# Reshaping a minibinder for a Halobacillus DUF3237 protein

An arginine lies beside a cluster of aromatic rings on the strands of our target, a DUF3237 domain-containing protein from Halobacillus. Every structure and outcome here comes from prediction, with no affinity measured.

Target sequence: MSRTISRGNNLIFHTDPGGQTIRAGKWVDVTKSYPDGINVSPFYTIRVFGGNRVVSEGPVTFKLIMKIDQVSFLMLDTITVSPGEQFTKTYDVPGTGLAIKAEADVGGGIDAVDVAVFGYKF

Starting 68-residue binder: DEDEYDLSDEQFDVVEEIRAEAIKLGLSEYDVEFVINNAAHQFEKSGESKEEVRDFAKIMIDHFAKNQ

Each round modifies the parent sequence, the best design so far. Residues are the binder's unless marked as the target's.

## Round 1: F to V at position 34

F34, in helix 2, rests against target L11, R47, F49 and A116 through F118. Would the binder bind better or worse with valine?

Result: Far worse, the prediction says, and no reliable complex emerges. Valine is probably too short to cover this largely hydrophobic patch.

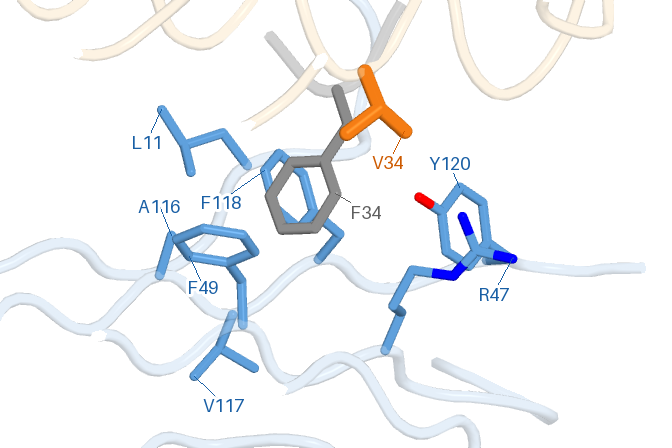
F to V at position 34 near target R47, F49 and F118, with the old side chain gray, the new orange and target residues blue. Here and below, any dashes link polar atoms that lie close in one sampled model; some don't hold up in repeat predictions, and the text doesn't count them.

## Round 2: D to P at position 3

D3, in the opening loop, shares a backbone hydrogen bond with target R7. Is proline likely to strengthen binding?

Result: Yes, predicted binding improves, and P3 joins the parent sequence. The bond persists and some contacts elsewhere vanish, leaving the gain unexplained. Proline may stiffen the loop.

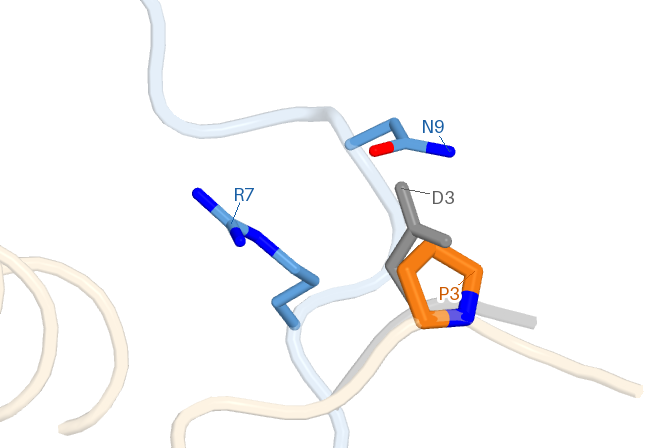
D to P at position 3 near target R7 and N9.

## Round 3: N to F at position 38, F to K at position 56

N38 grazes target L11, H14 and A116; F56, in helix 3, meets target P17, F49 and D114. Are these replacements tolerated without loss of affinity?

Result: No, predicted affinity plunges, and the binder's placement becomes uncertain. Crowding at 38 or lost packing at 56 could be responsible.

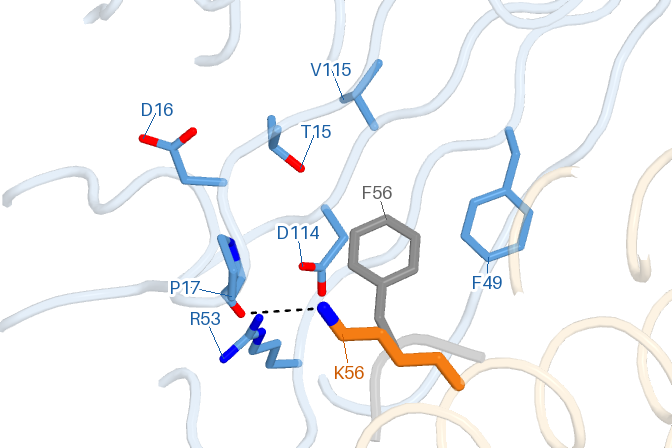
F to K at position 56 near target P17, F49 and D114.

## Round 4: D to E at position 9, E to D at position 44

D9 (helix 1) and E44 (helix 2) form salt bridges with target R3 and R7, respectively. Would these replacements be worth keeping?

Result: No, modelled binding declines. E9 keeps its bridge and adds target M1, while D44 loses steady contact, perhaps because it is shorter.

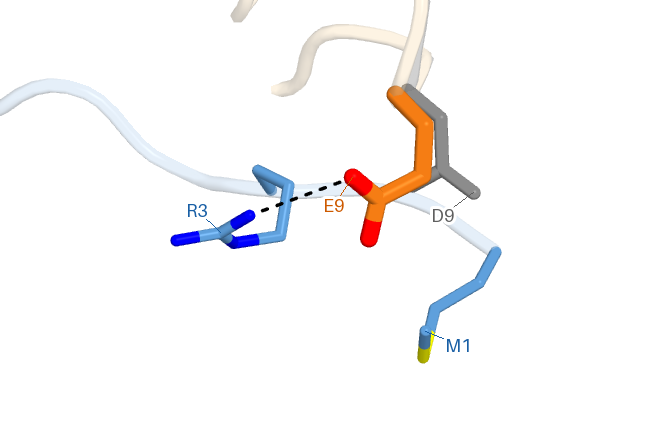
D to E at position 9 near target M1 and R3.

## Round 5: E to Y at position 4, N to Q at position 37

E4 hydrogen-bonds to target T4; N37, in helix 2, touches target L11 and F118. Would binding be better or worse afterward?

Result: Better, as computed, and both carry forward. Y4 lies along target T4, I5 and S6; Q37 keeps target F118 and hydrogen-bonds to the target's S6 backbone. Either the broad ring or the longer amide could help.

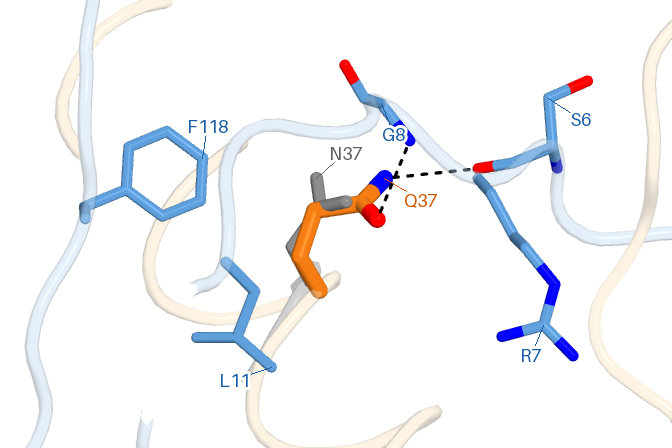
N to Q at position 37 near target S6, L11 and F118.

## Round 6: E to D at position 44, F to E at position 64

E44 pairs with target R7; F64, in helix 3, leans on target R47 and T88. Are these replacements likely to strengthen binding?

Result: No, predicted binding weakens greatly, with no dependable pose. D44 accompanies a milder decline in round 4, hinting that losing the ring adds harm.

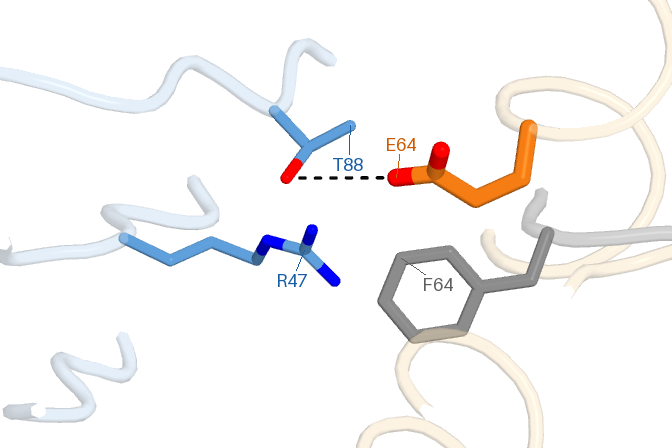
F to E at position 64 near target R47 and T88.

## Round 7: F to M at position 34, N to V at position 38

F34 covers target R47, F49 and A116 through F118; N38 skims target L11, H14 and A116. Is this pair tolerated?

Result: Yes, predicted affinity even improves, and both enter the parent sequence. M34 contacts target R47, A116 and F118, and V38 meets target H14. Methionine plausibly retains the reach valine lacks at 34, but neither replacement earns separate credit.

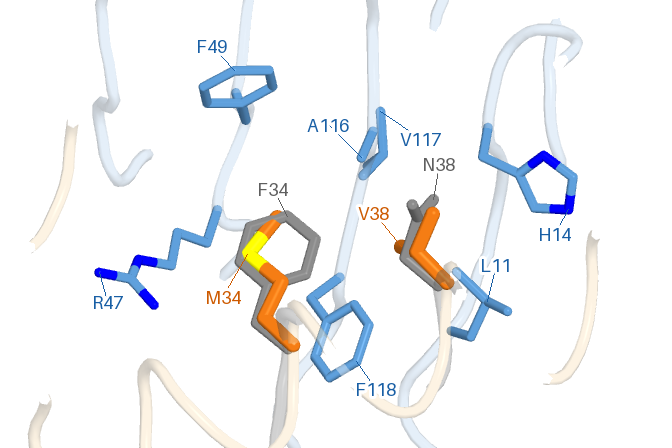
F to M at position 34 and N to V at position 38 near target H14, R47 and F118.

## Round 8: E to Q at position 2, Q to Y at position 42

E2's backbone hydrogen-bonds to target R7. Q42, in helix 2, touches target H14 and P17 and bonds to the target's T15 backbone. Would this pair be worth adopting?

Result: No, computed binding falls steeply. Both hydrogen bonds disappear, and Y42's packing against target H14, D16 and P17 apparently cannot compensate.

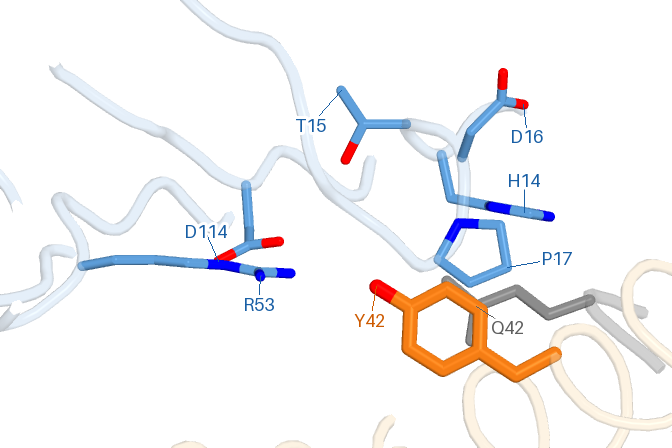
Q to Y at position 42 near target H14, T15 and P17.

## Round 9: H to I at position 41

H41, in helix 2, sits against target L11 and H14, hydrogen-bonding to the latter. Would binding be better or worse with isoleucine?

Result: Far worse in prediction, with no convincing arrangement. Isoleucine's side chain cannot hydrogen-bond, suggesting that hydrophobic bulk alone is insufficient here.

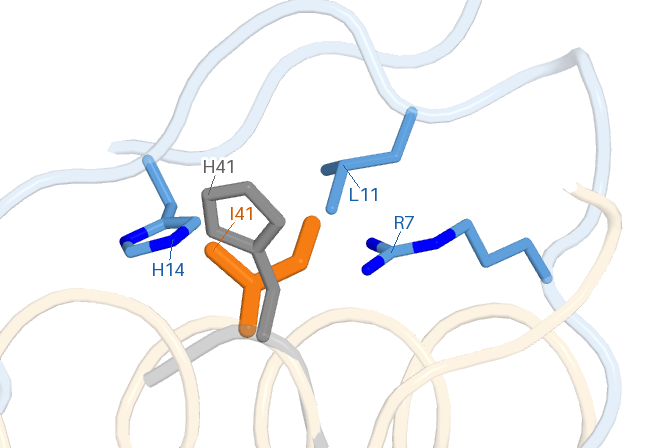
H to I at position 41, laid onto the earlier design's pose, near target L11 and H14.

## Round 10: E to K at position 52

E52, in helix 3, touches target P17 and G18. Is reversing its charge likely to strengthen binding?

Result: No, the prediction is about neutral, so E52 stays. K52 touches the same residues, presumably through the hydrocarbon stem both side chains have.

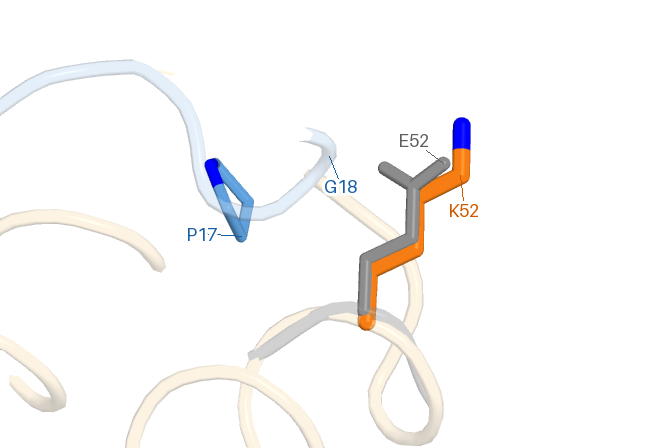
E to K at position 52 near target P17 and G18.

## Round 11: E to F at position 48, F to Q at position 56

Loop residue E48 touches target P17 near the like-charged target D16; F56 contacts target P17 and D114. Are these replacements tolerated?

Result: No, much predicted affinity is lost. F48 meets target H14, D16 and P17, while Q56 retains only target D114. Lost ring packing at 56 may outweigh any relief from repulsion.

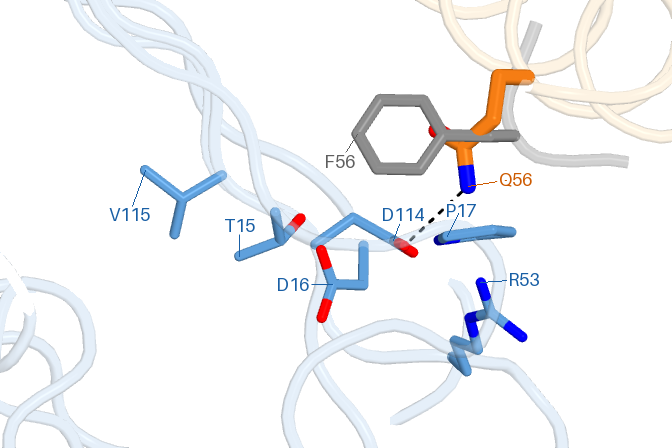
F to Q at position 56 near target P17 and D114.

## Round 12: A to M at position 40

A40, in helix 2, only brushes target I5. Would methionine be worth keeping?

Result: No, modelled binding declines. M40 reaches target I5, but Y5 loses target I5 and S6, so the added bulk may displace a useful neighbor.

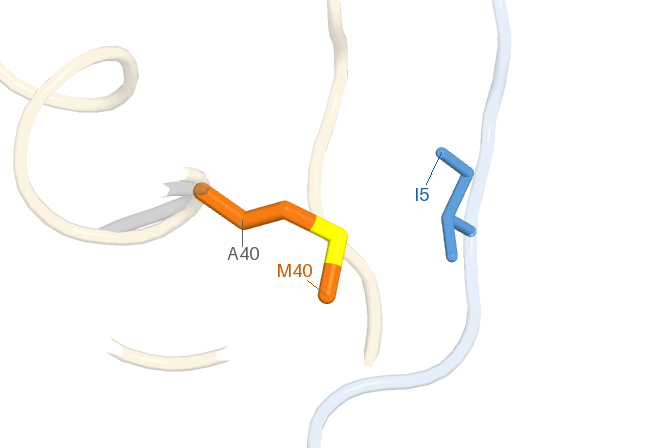
A to M at position 40 near target I5.

## Round 13: Y to E at position 30

Y30, in helix 2, lies against target R47 and Y120. Would binding be better or worse with glutamate?

Result: Neither; it is expected to be similar, and Y30 stays. E30 adds a salt bridge to target R47 and a hydrogen bond to target Y120, perhaps offset by the cost of shedding water.

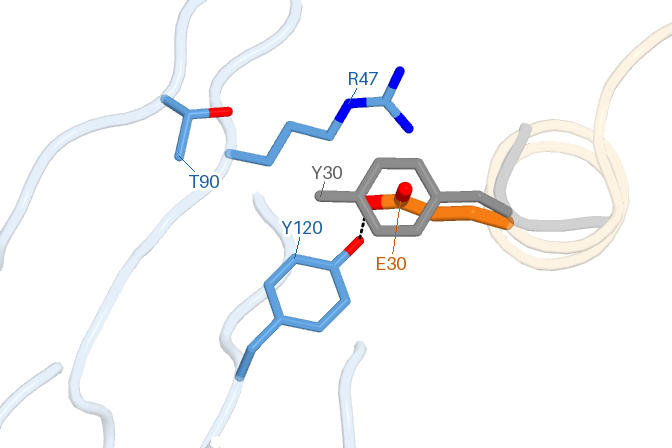
Y to E at position 30 near target R47 and Y120.

## Round 14: Y to V at position 5, F to W at position 12

Y5 lines target I5 through R7; F12, in helix 1, covers target R3 through I5. Is this pair likely to strengthen binding?

Result: No, predicted binding weakens sharply. W12 keeps the same partners. V5 retains a backbone bond to target I5 but packs only against target R7. Lost tyrosine surface or tryptophan's bulk could explain the drop.

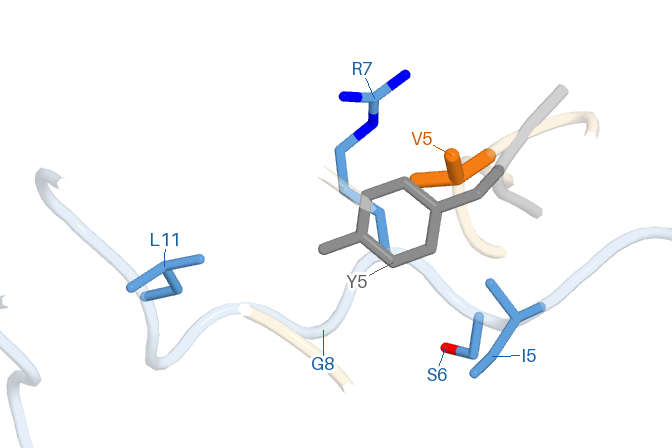
Y to V at position 5 near target I5, S6 and R7.

## Round 15: P to D at position 3, M to F at position 34

P3 bonds to the target's R7 backbone; M34 touches target R47, A116 and F118. Is restoring both original residues tolerated?

Result: Yes, computed affinity is about unchanged, and the parent sequence stands. D3 keeps the bond, and F34 regains target F49 and V117. Both replacements may be neutral here, or their effects may cancel.

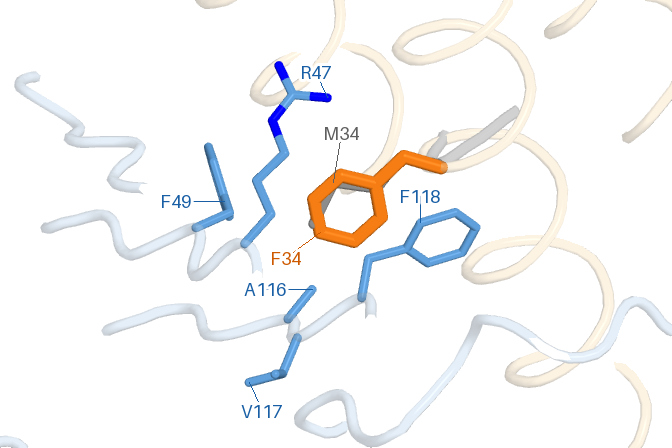
M to F at position 34 near target R47, F49 and F118.

## Round 16: D to E at position 9, Q to N at position 42

D9 pairs with target R3; Q42 reaches target H14, P17 and the T15 backbone. Would these replacements be worth adopting?

Result: No, predicted binding drops greatly. E9 preserves the salt bridge, but N42 merely grazes target H14. The shorter amide is a plausible cause, though E9 is never tested alone.

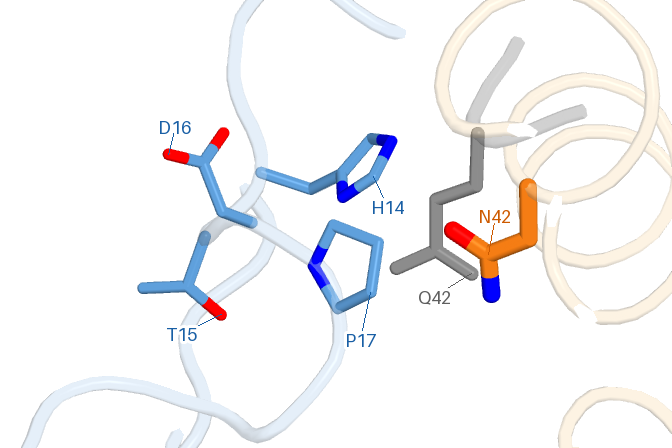
Q to N at position 42 near target H14, T15 and P17.

## The final design

The best design carries P3, Y4, M34, Q37 and V38. It has a confidently modelled interface and is predicted to bind far better than the start.

Final sequence: DEPYYDLSDEQFDVVEEIRAEAIKLGLSEYDVEMVIQVAAHQFEKSGESKEEVRDFAKIMIDHFAKNQ

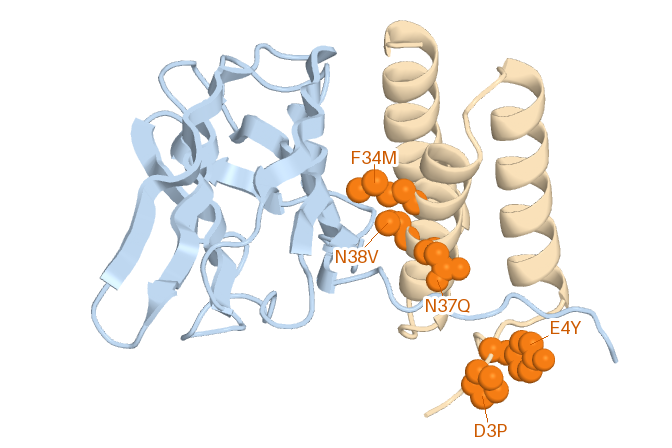
The final complex, with the target pale blue, the binder pale orange and changed side chains as orange spheres.

## What this target wants

Along target R3 through R7, the predictions favor backbone pairing, aromatic rings at binder positions 4, 5 and 12, and salt bridges from D9 and E44, with position 40 kept small.

Over the target's strands, they favor methionine or phenylalanine at 34 and strongly disfavor valine there. Q37, V38 and F64 have support only from paired replacements.

Around target H14 through P17, they favor hydrogen bonding from H41 and, less certainly, glutamine at 42 and a ring at 56. Positions 30 and 52 tolerate the charge changes tried. Overall, the predictions argue against shortening side chains that reach a polar partner, or trading the rings at 56 and 64 for polar groups.